The starting design was an antibody Fv directed at a lipoate–protein ligase from an Asgard archaeon, or possibly one domain of that enzyme. Every complex described here was modeled, and every binding outcome is a prediction rather than a measurement.

Target: MGSAELKVPDGKLVEATVKISQGKIKEIRITGDFYMHPEEQIEKLEKALIGVPVEKVNEAITKFFKKKQITLVGVRPEDFAKVILMASRK

Starting design: VH: EVQLVQSGAEVKKPGESLKISCKGSGYNFLNYFMGWVRQMPGEGLEWLGIIEPFFAKAKYSPSFQGQVTISVDKSINTAYLHWSSLKASDTAMYFCARFGRGGGSIPGGENNDPPWGQGTLVTVSS VL: EIQMTQSPSTLSASVGDRVTITCRASQSFDDVVAWYQQKPGKAPKLLIYKTSSLASGVPSRFSASGSGTEFTLTISGLQPDDFATYYCQQYDFRRWAFGQGTKVEIK

Co-folded model of the target and the binder:
């Protein structure tokens, strides 16, 4: 189980905790003081990342936010990918 | 509906152990932090700490680090505050409260009416 | 650790008054302050989140503002139900800090 946090410059804190099995995300939690609306999308993003190979996390996150009506303040989708990859190396 | 129900009042002596509980219902327990707040008699609110329940990751106020333990039992959607050895100075009202983990700076998530438990009065006296 | 200092500690007022409570942070950080109302023996009730946003079901006579290190809660046209203790809170989920409270009493 690995964990990391990222304070986005002029932005908010995002944290990820991951459990990796066979190079893939088995369990994940994304937390922080960023704003995401609808808030239920945080859980949906986590679910969408289950089973994703670590090297494909950026692609999966980009796909998740594509053409969705999600308000995101304080972080960008790339920041989720960055903190998840940081957590996966621990 | 979202509810946080705390265990009943406790009267203890110094040196005894105690574990008080906060059971969450009406929501997905694993999707929110659970926090603990102390209020000493006639005084203000003090943050003790918070737990992310999925991985059971607790974080504590520096003033309370090492003095209490925050834990969860995910199978019964319950958070705990635990003292291994009570002191008279632990006499206080203790509240649990649900907090969002990605609703931005909004306590309790987007609903912005975070449920608080009803409080547990702990009295420690010789 | 960020400390929140409220003023005044106690405020005497009459129904219909305009009252203002100030909360000052020990250092500047993100603008995330909440305000709570608490009555004796009860859990705190959220009034304001995100520094200035009214919580659900809170009367419009409550308002708040602030930035940097100084934040205010204002009650315009004080009502009998408003006699209570008020707390500000910095709520970065990692570094919470409450103000010491302001008791609003009937004059």
């Amino acid at each position: 189980m690995g964990s990391a946090e990222l304070k986005v410059p002029d932005g908010k804190l995002v944290e990820a905790t991951v459990k990796i099995s066979q190079g893939k995300i088995k369990e994940i939690r994304i937390t922080g003081d960023f704003y995401m609306h609808p808030e239920e999308q945080i859980e949906k993003l986590e679910k969408a990342l289950i089973g994703v190979p670590v090297e494909k996390v950026n692609e999966a996150i980009t796909k998740f936010f594509k053409k969705k009506q999600i308000t995101l303040v304080g972080v960008r989708p790339e920041d989720f990918a960055k903190v998840i990859l940081m957590a996966s190396r621990k | 509906e979202v509810q946080l129900v705390q265990s009943g009042a406790e009267v203890k002596k110094p040196g005894e152990s105690l574990k008080i509980s906060c059971k969450g219902s009406g929501y997905n327990f694993l999707n929110y932090f659970m926090g603990w707040v102390r209020q000493m008699p006639g005084e203000g609110l003090e943050w003790l700490g918070i737990i992310e329940p999925f991985f059971a990751k607790a974080k504590y106020s520096p003033s309370f680090q090492g003095q209490v333990t925050i834990s969860v039992d995910k199978s019964i959607n319950t958070a705990y505050l635990h003292w291994s050895s009570l002191k008279a100075s632990d006499t206080a009202m203790y509240f649990c409260a649900r907090f969002g983990r990605g609703g931005g700076s909004i306590p309790g998530g987007e609903n912005n009416d975070p449920p608080w438990g009803q409080g547990t009065l702990v009295t420690v006296s010789s | 650790e960020i400390q929140m200092t409220q003023s005044p500690s106690t405020l005497s007022a009459s129904v219909g008054d305009r009252v203002t409570i100030t909360c000052r942070a020990s250092q500047s950080f993100d603008d995330v302050v909440a305000w709570y109302q608490q009555k004796p023996g009860k859990a705190p009730k959220l009034l304001i989140y995100k520094t200035s946003s009214l919580a659900s079901g809170v009367p419009s006579r409550f308002s708040a503002s602030g930035s940097g290190t100084e934040f205010t809660l204002t009650i315009s046209g004080l009502q009998p139900d408003d006699f209570a203790t008020y707390y500000c809170q910095q709520y970065d989920f990692r570094r919470w800090a409450f103000g010491q409270g302001t008791k609003v009493e009937i004059k």

Numbering is sequential along each chain. Binder residues are marked VH or VL, and all others belong to the target.

The Fv sat across the target's strands and an adjoining helix. CDR-H2 covered Thr17 and Glu27 through Arg29, while CDR-H3 followed the backbone from Ile30 toward Glu39. CDR-H1 reached the helix at Glu43, and CDR-L3 rested near Leu13 and Asp33.

## Variant 1

VH F55I+R101S changed two well-connected residues. VH Phe55 had packed against Met1, Thr17 and Glu27 through Arg29, while VH Arg101 had formed a salt bridge with Glu46 and hydrogen-bonded to the Ile30 backbone. The variant ranked worse. It had no reliable pose, and either the lost ring or the lost charge could have been responsible.

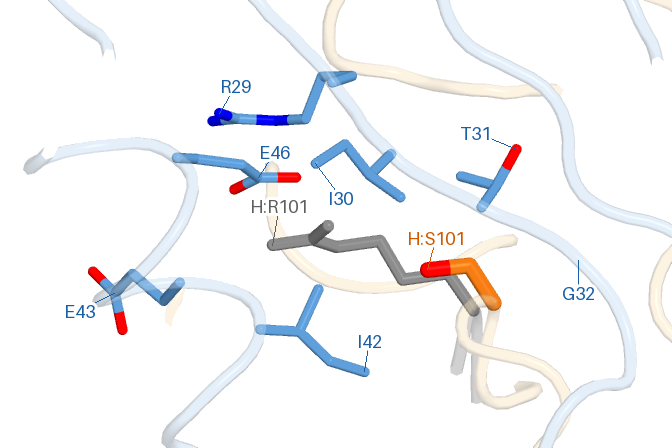
VH R101S near Ile30 and Glu46, with the old side chain gray, the new one orange and target residues blue. Here and below, any dashes link polar atoms that lie close in one sampled model; the text follows the consensus of the predictions, so the two can differ.

## Variant 2

VH R101Y+E110D replaced the same arginine along with VH Glu110, which had hydrogen-bonded to His37 and Glu39. This pair ranked far worse, and its placement was uncertain. Tyrosine cannot form a salt bridge with Glu46, and the shorter aspartate may have fallen short of His37.

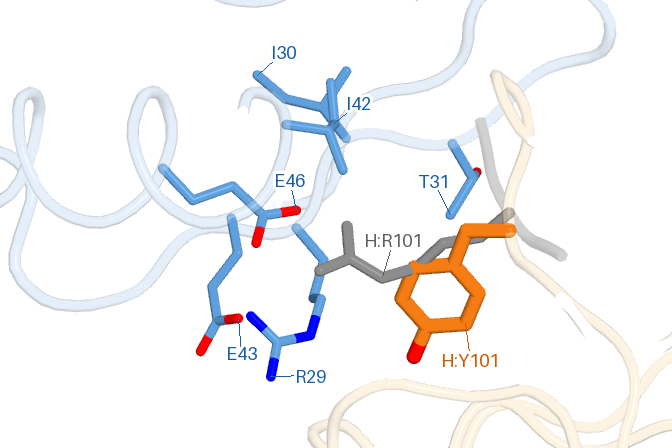
VH R101Y near Arg29, Thr31 and Glu46.

## Variant 3

In VH N28M+F54D, the asparagine had only grazed Glu43, whereas the phenylalanine had lain against Glu27 and Arg29. The ranking was far worse. No dependable pose emerged, but trading a ring for a carboxylate beside Glu27 plausibly cost packing and added repulsion.

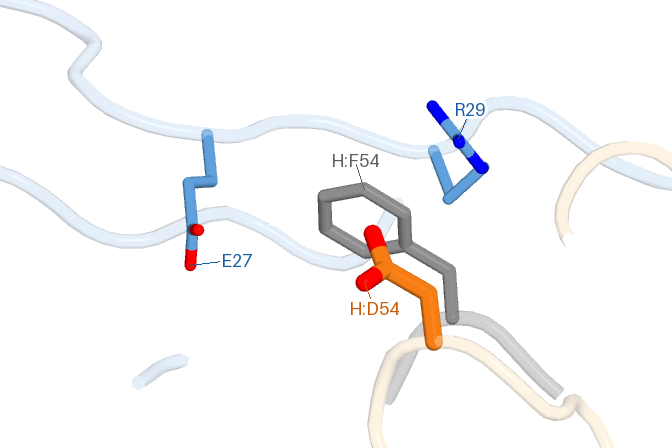
VH F54D beside Glu27 and Arg29.

## Variant 4

VH E52D+F55Y shortened the acid paired with Arg29 and added a hydroxyl to the ring lying between Thr17 and Ile28. Conservative as they were, the mutations ranked worse and left the pose unsettled. Both the reach of the salt bridge and the fit of the ring may have mattered.

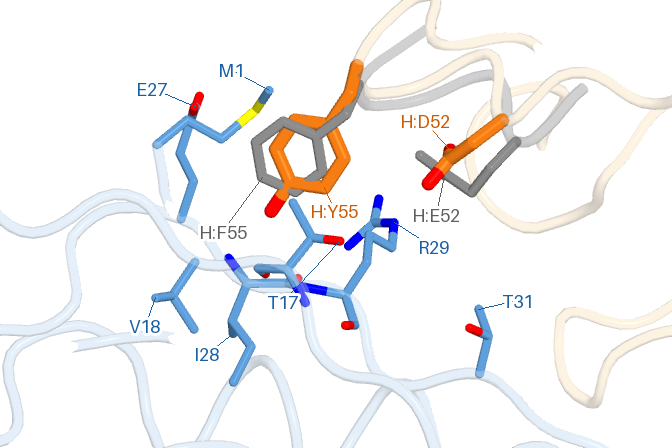
VH E52D+F55Y among Thr17, Ile28 and Arg29.

## Variant 5

VH F54I+VL V32H altered the ring on Glu27 and Arg29, plus a valine that had just brushed Lys12. It ranked far worse, without a trustworthy pose. A branched side chain may be a poor substitute for a flat face against arginine, though the histidine could also have interfered.

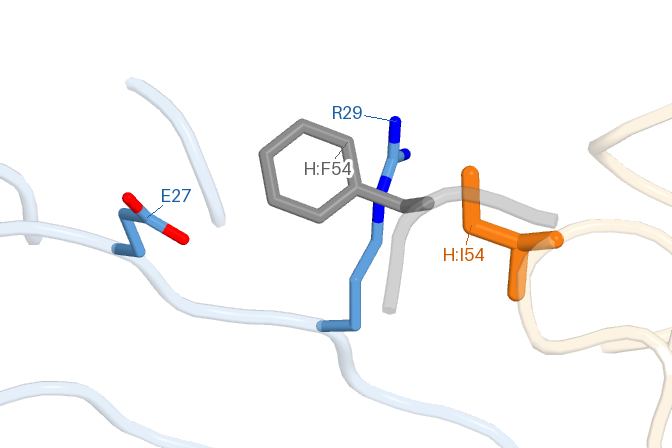
VH F54I beside Glu27 and Arg29.

## Variant 6

VH Gly104 had shared a backbone hydrogen bond with Phe34, and VL Arg94 had touched Leu13 and paired with Glu15. Replacing them through VH G104H+VL R94D ranked worse. The geometry was uncertain, but the aspartate probably faced a like charge, and the histidine may have crowded the loop.

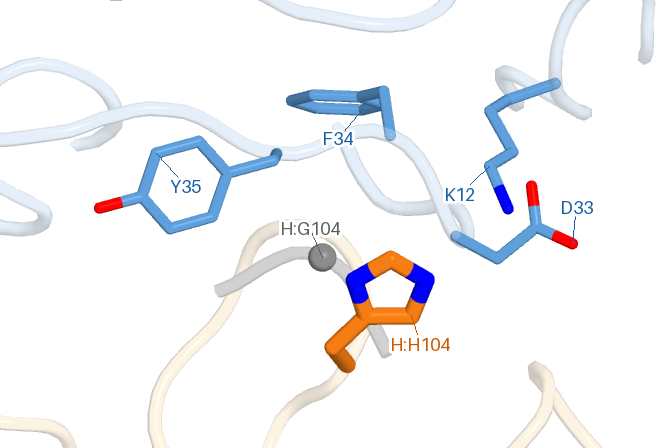
VH G104H near Asp33, Phe34 and Tyr35.

## Variant 7

VL D92L removed a negative charge that had sat close to the target's Asp33. The variant ranked worse and could not be placed with confidence. Relieving repulsion might have been expected to help, so the contacts did not explain this result.

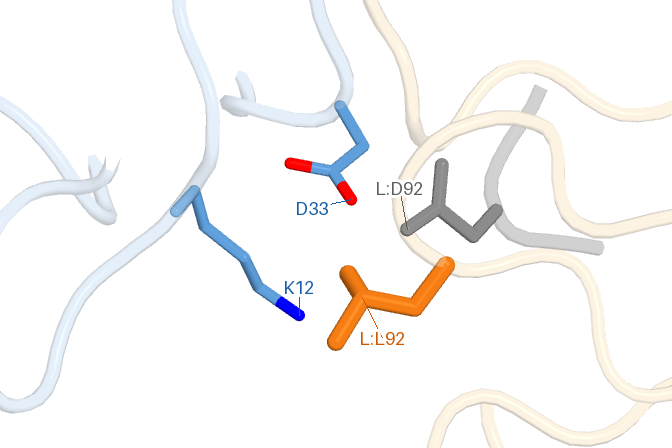
VL D92L near Lys12 and Asp33.

## Variant 8

VH G102L+G103P replaced a glycine bonded to the Met36 backbone and another lightly touching Phe34, Tyr35 and Glu39. It ranked far better and became the running best. VH Leu102 packed against Phe34 and Ile42, while VH Pro103 merely skimmed Gly32. The new hydrophobic contact, perhaps with a stiffer loop, apparently outweighed the lost backbone bonds to Met36 and, from VH Gly104, to Phe34.

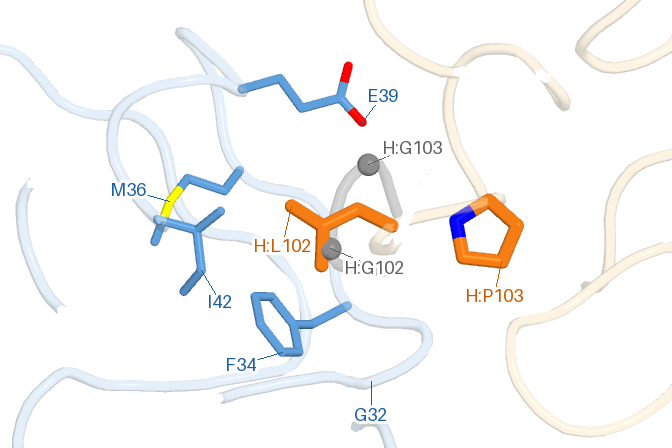
VH G102L+G103P near Gly32, Phe34 and Ile42.

## Variant 9

VH F54P+VL F93W changed the ring on Glu27 and Arg29 and another lying against Leu13, Glu15, Gly32 and Asp33. Against the new running best it ranked far worse, with no clear pose. Proline may have distorted CDR-H2 while removing its packing, or tryptophan may have been too large for its site.

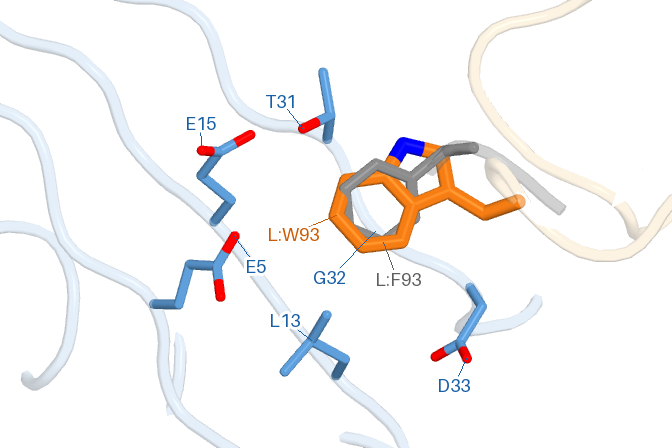
VL F93W near Leu13, Glu15 and Asp33.

## Variant 10

VH F55W enlarged the ring contacting Met1, Thr17, Val18 and Glu27 through Arg29. This mutation alone ranked far worse. Tryptophan reached Lys19 but lost Val18 and Ile28. VH Glu52 also lost its salt bridge to Arg29, and VH Lys57 its hydrogen bonds to Ser3 and Thr17, suggesting that the extra bulk displaced neighboring parts of the loop.

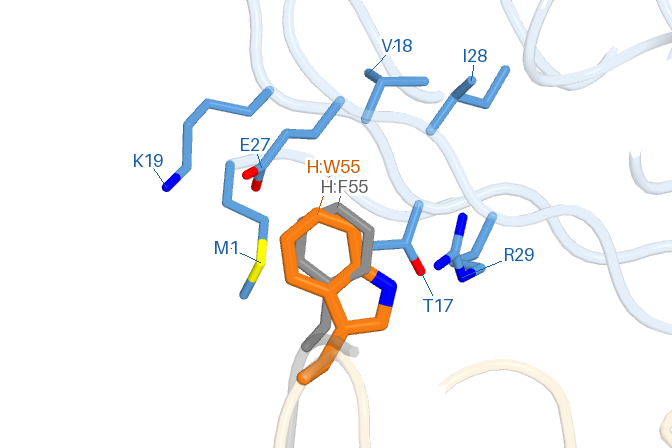
VH F55W among Thr17, Val18, Lys19 and Ile28.

## Variant 11

VH N31L+F33R replaced an asparagine hydrogen-bonded to Glu43 and a phenylalanine resting on Thr31. The result ranked far worse, and the pose was unresolved. Leucine cannot make that side-chain bond, and the new arginine may have been repelled by Arg29.

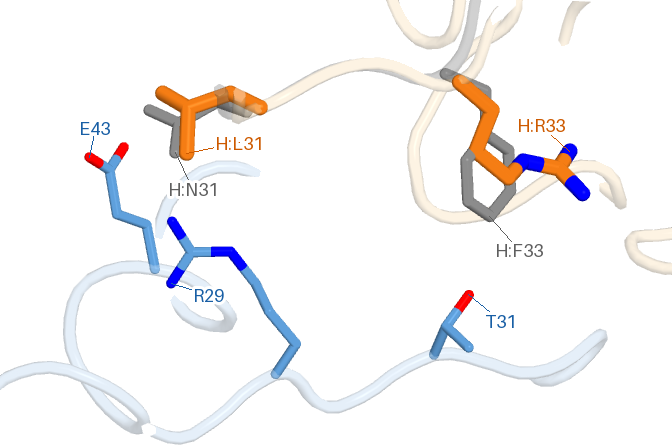
VH N31L+F33R near Arg29, Thr31 and Glu43.

## Variant 12

VH L30Q+F33S changed a leucine at the fringe of Arg29 and, again, the ring on Thr31. It ranked worse. The glutamine stayed marginal and the serine made no lasting contact. Lost packing was the likelier cause, even though VL Phe93 now touched Thr31.

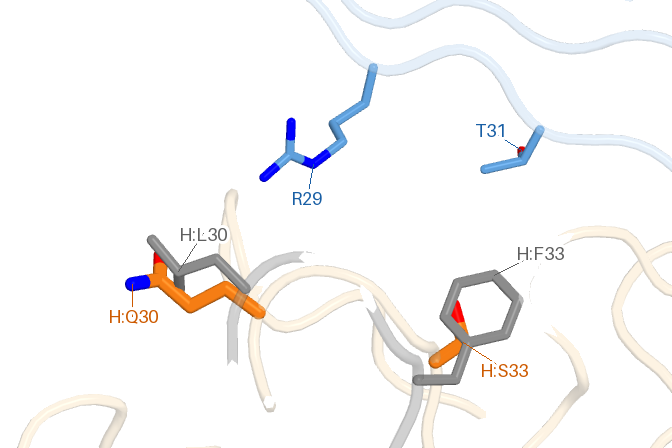
VH L30Q+F33S near Arg29 and Thr31.

## Variant 13

VH F33L+E52R swapped out both the ring on Thr31 and the acid paired with Arg29. The variant ranked far worse. It adopted a different pose, with the leucine making no consistent contact and the arginine bonding to the Gly32 backbone. Reversing the charge opposite Arg29 may have driven the shift.

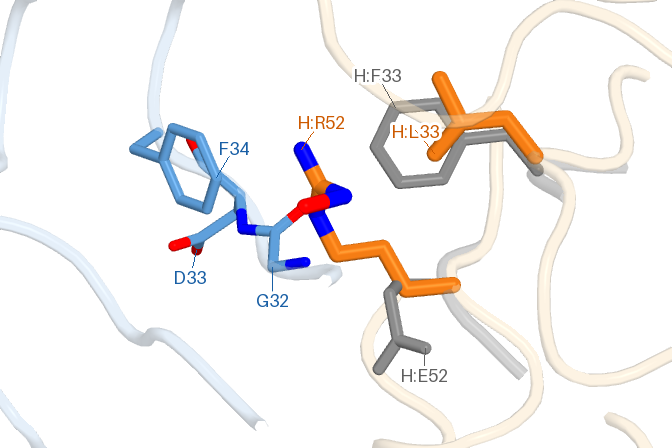
VH F33L+E52R near Gly32, Asp33 and Phe34, with the old binder laid onto the new pose.

## Variant 14

VH L30P+VL F93V replaced the leucine near Arg29 and the ring spanning Leu13, Glu15, Gly32 and Asp33. These mutations ranked worse. The proline remained peripheral and the valine touched only Gly32, so it was probably too small to span the site.

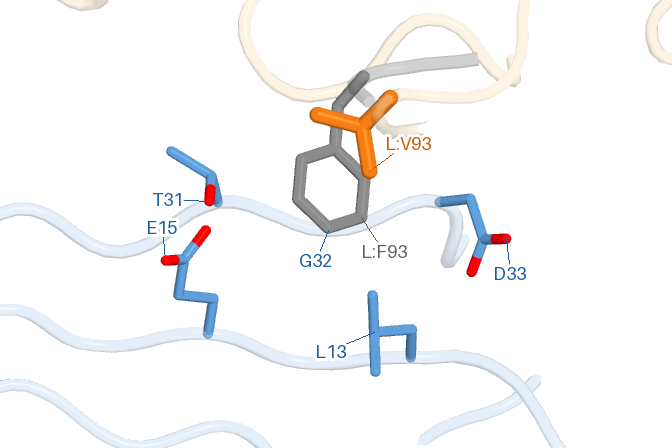
VL F93V near Leu13, Glu15 and Gly32.

## Variant 15

VH P103A+VL F93H changed the proline skimming Gly32 and that same VL ring. Together they ranked better and were carried forward. VH Ala103 packed against Asp33 and formed a backbone hydrogen bond with Gly32, plausibly because alanine restores the amide hydrogen that proline lacks. VL His93 kept the ring's packing and added hydrogen bonds to Glu15, Thr31 and, through its backbone, Asp33. Either mutation, or both, could account for the gain.

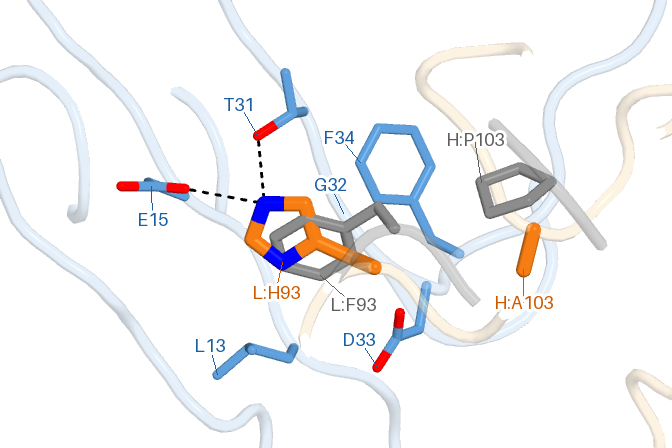
VH P103A+VL F93H near Glu15, Thr31, Gly32 and Asp33.

## Variant 16

VH G100S added a side chain where glycine had made no persistent contact. It ranked better and became the running best. The serine hydrogen-bonded to Glu39, suggesting that a small hydroxyl could reach this helix carboxylate without crowding the loop.

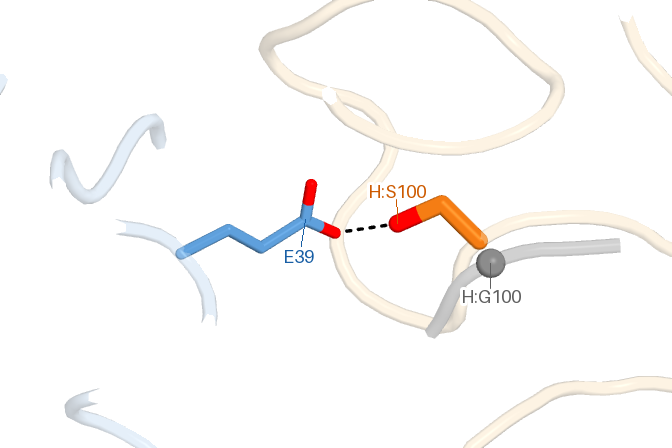
VH G100S beside Glu39.

## Variant 17

VH A56G removed a methyl group from a residue that had no regular contact with the target. The ranking was essentially unchanged, and the mutation was not kept. Glycine likewise stayed clear of the target, which probably explains the indifference.

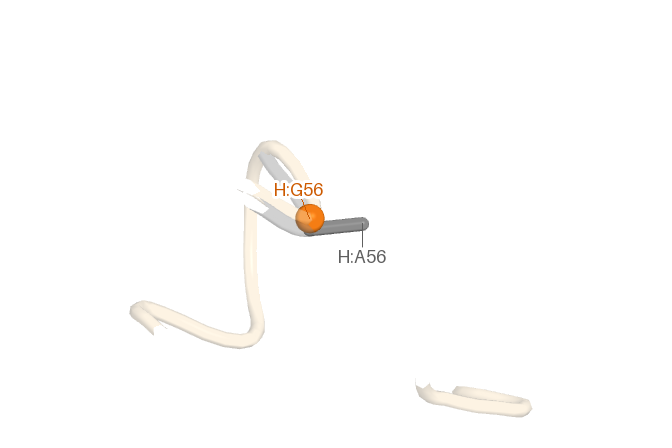
VH A56G, with no target residue close enough to be drawn.

## The resulting design

Variant 16 was the best overall, carrying VH G100S+G102L+G103A and VL F93H. It ranked far better than the start, and its interface was predicted with confidence.

Final design: VH: EVQLVQSGAEVKKPGESLKISCKGSGYNFLNYFMGWVRQMPGEGLEWLGIIEPFFAKAKYSPSFQGQVTISVDKSINTAYLHWSSLKASDTAMYFCARFSRLAGSIPGGENNDPPWGQGTLVTVSS VL: EIQMTQSPSTLSASVGDRVTITCRASQSFDDVVAWYQQKPGKAPKLLIYKTSSLASGVPSRFSASGSGTEFTLTISGLQPDDFATYYCQQYDHRRWAFGQGTKVEIK

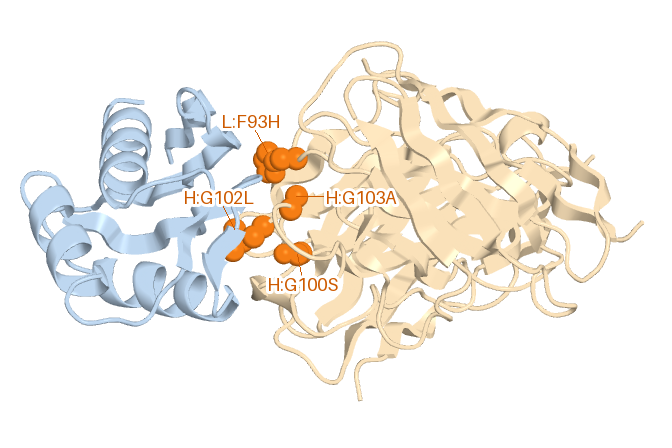
The final complex, with the target pale blue, the binder pale orange and side chains that differ from the start as orange spheres.

Along CDR-H3, the predictions favored a small hydrogen-bond donor at VH 100 for Glu39, a hydrophobic side chain at VH 102 for Phe34 and Ile42, and a small residue at VH 103 free to pair with the Gly32 backbone. At VL 93 they favored a modest polar ring that could both cover Leu13 and bond to Glu15. Of these gains, only the serine's was tested alone.

The predictions also favored keeping phenylalanines at VH 33, 54 and 55 over the target's strands, along with the salt bridges from VH Glu52 to Arg29, VH Arg101 to Glu46 and VL Arg94 to the Glu5–Glu15 patch. VH Asn31, Gly104 and Glu110 supplied hydrogen bonds worth preserving, although most of this evidence came from paired mutations. The clearest things to avoid were tryptophan at VH 55 and leucine at VL 92, followed by loss of the aromatic packing and charge reversals opposite Arg29 or Glu15.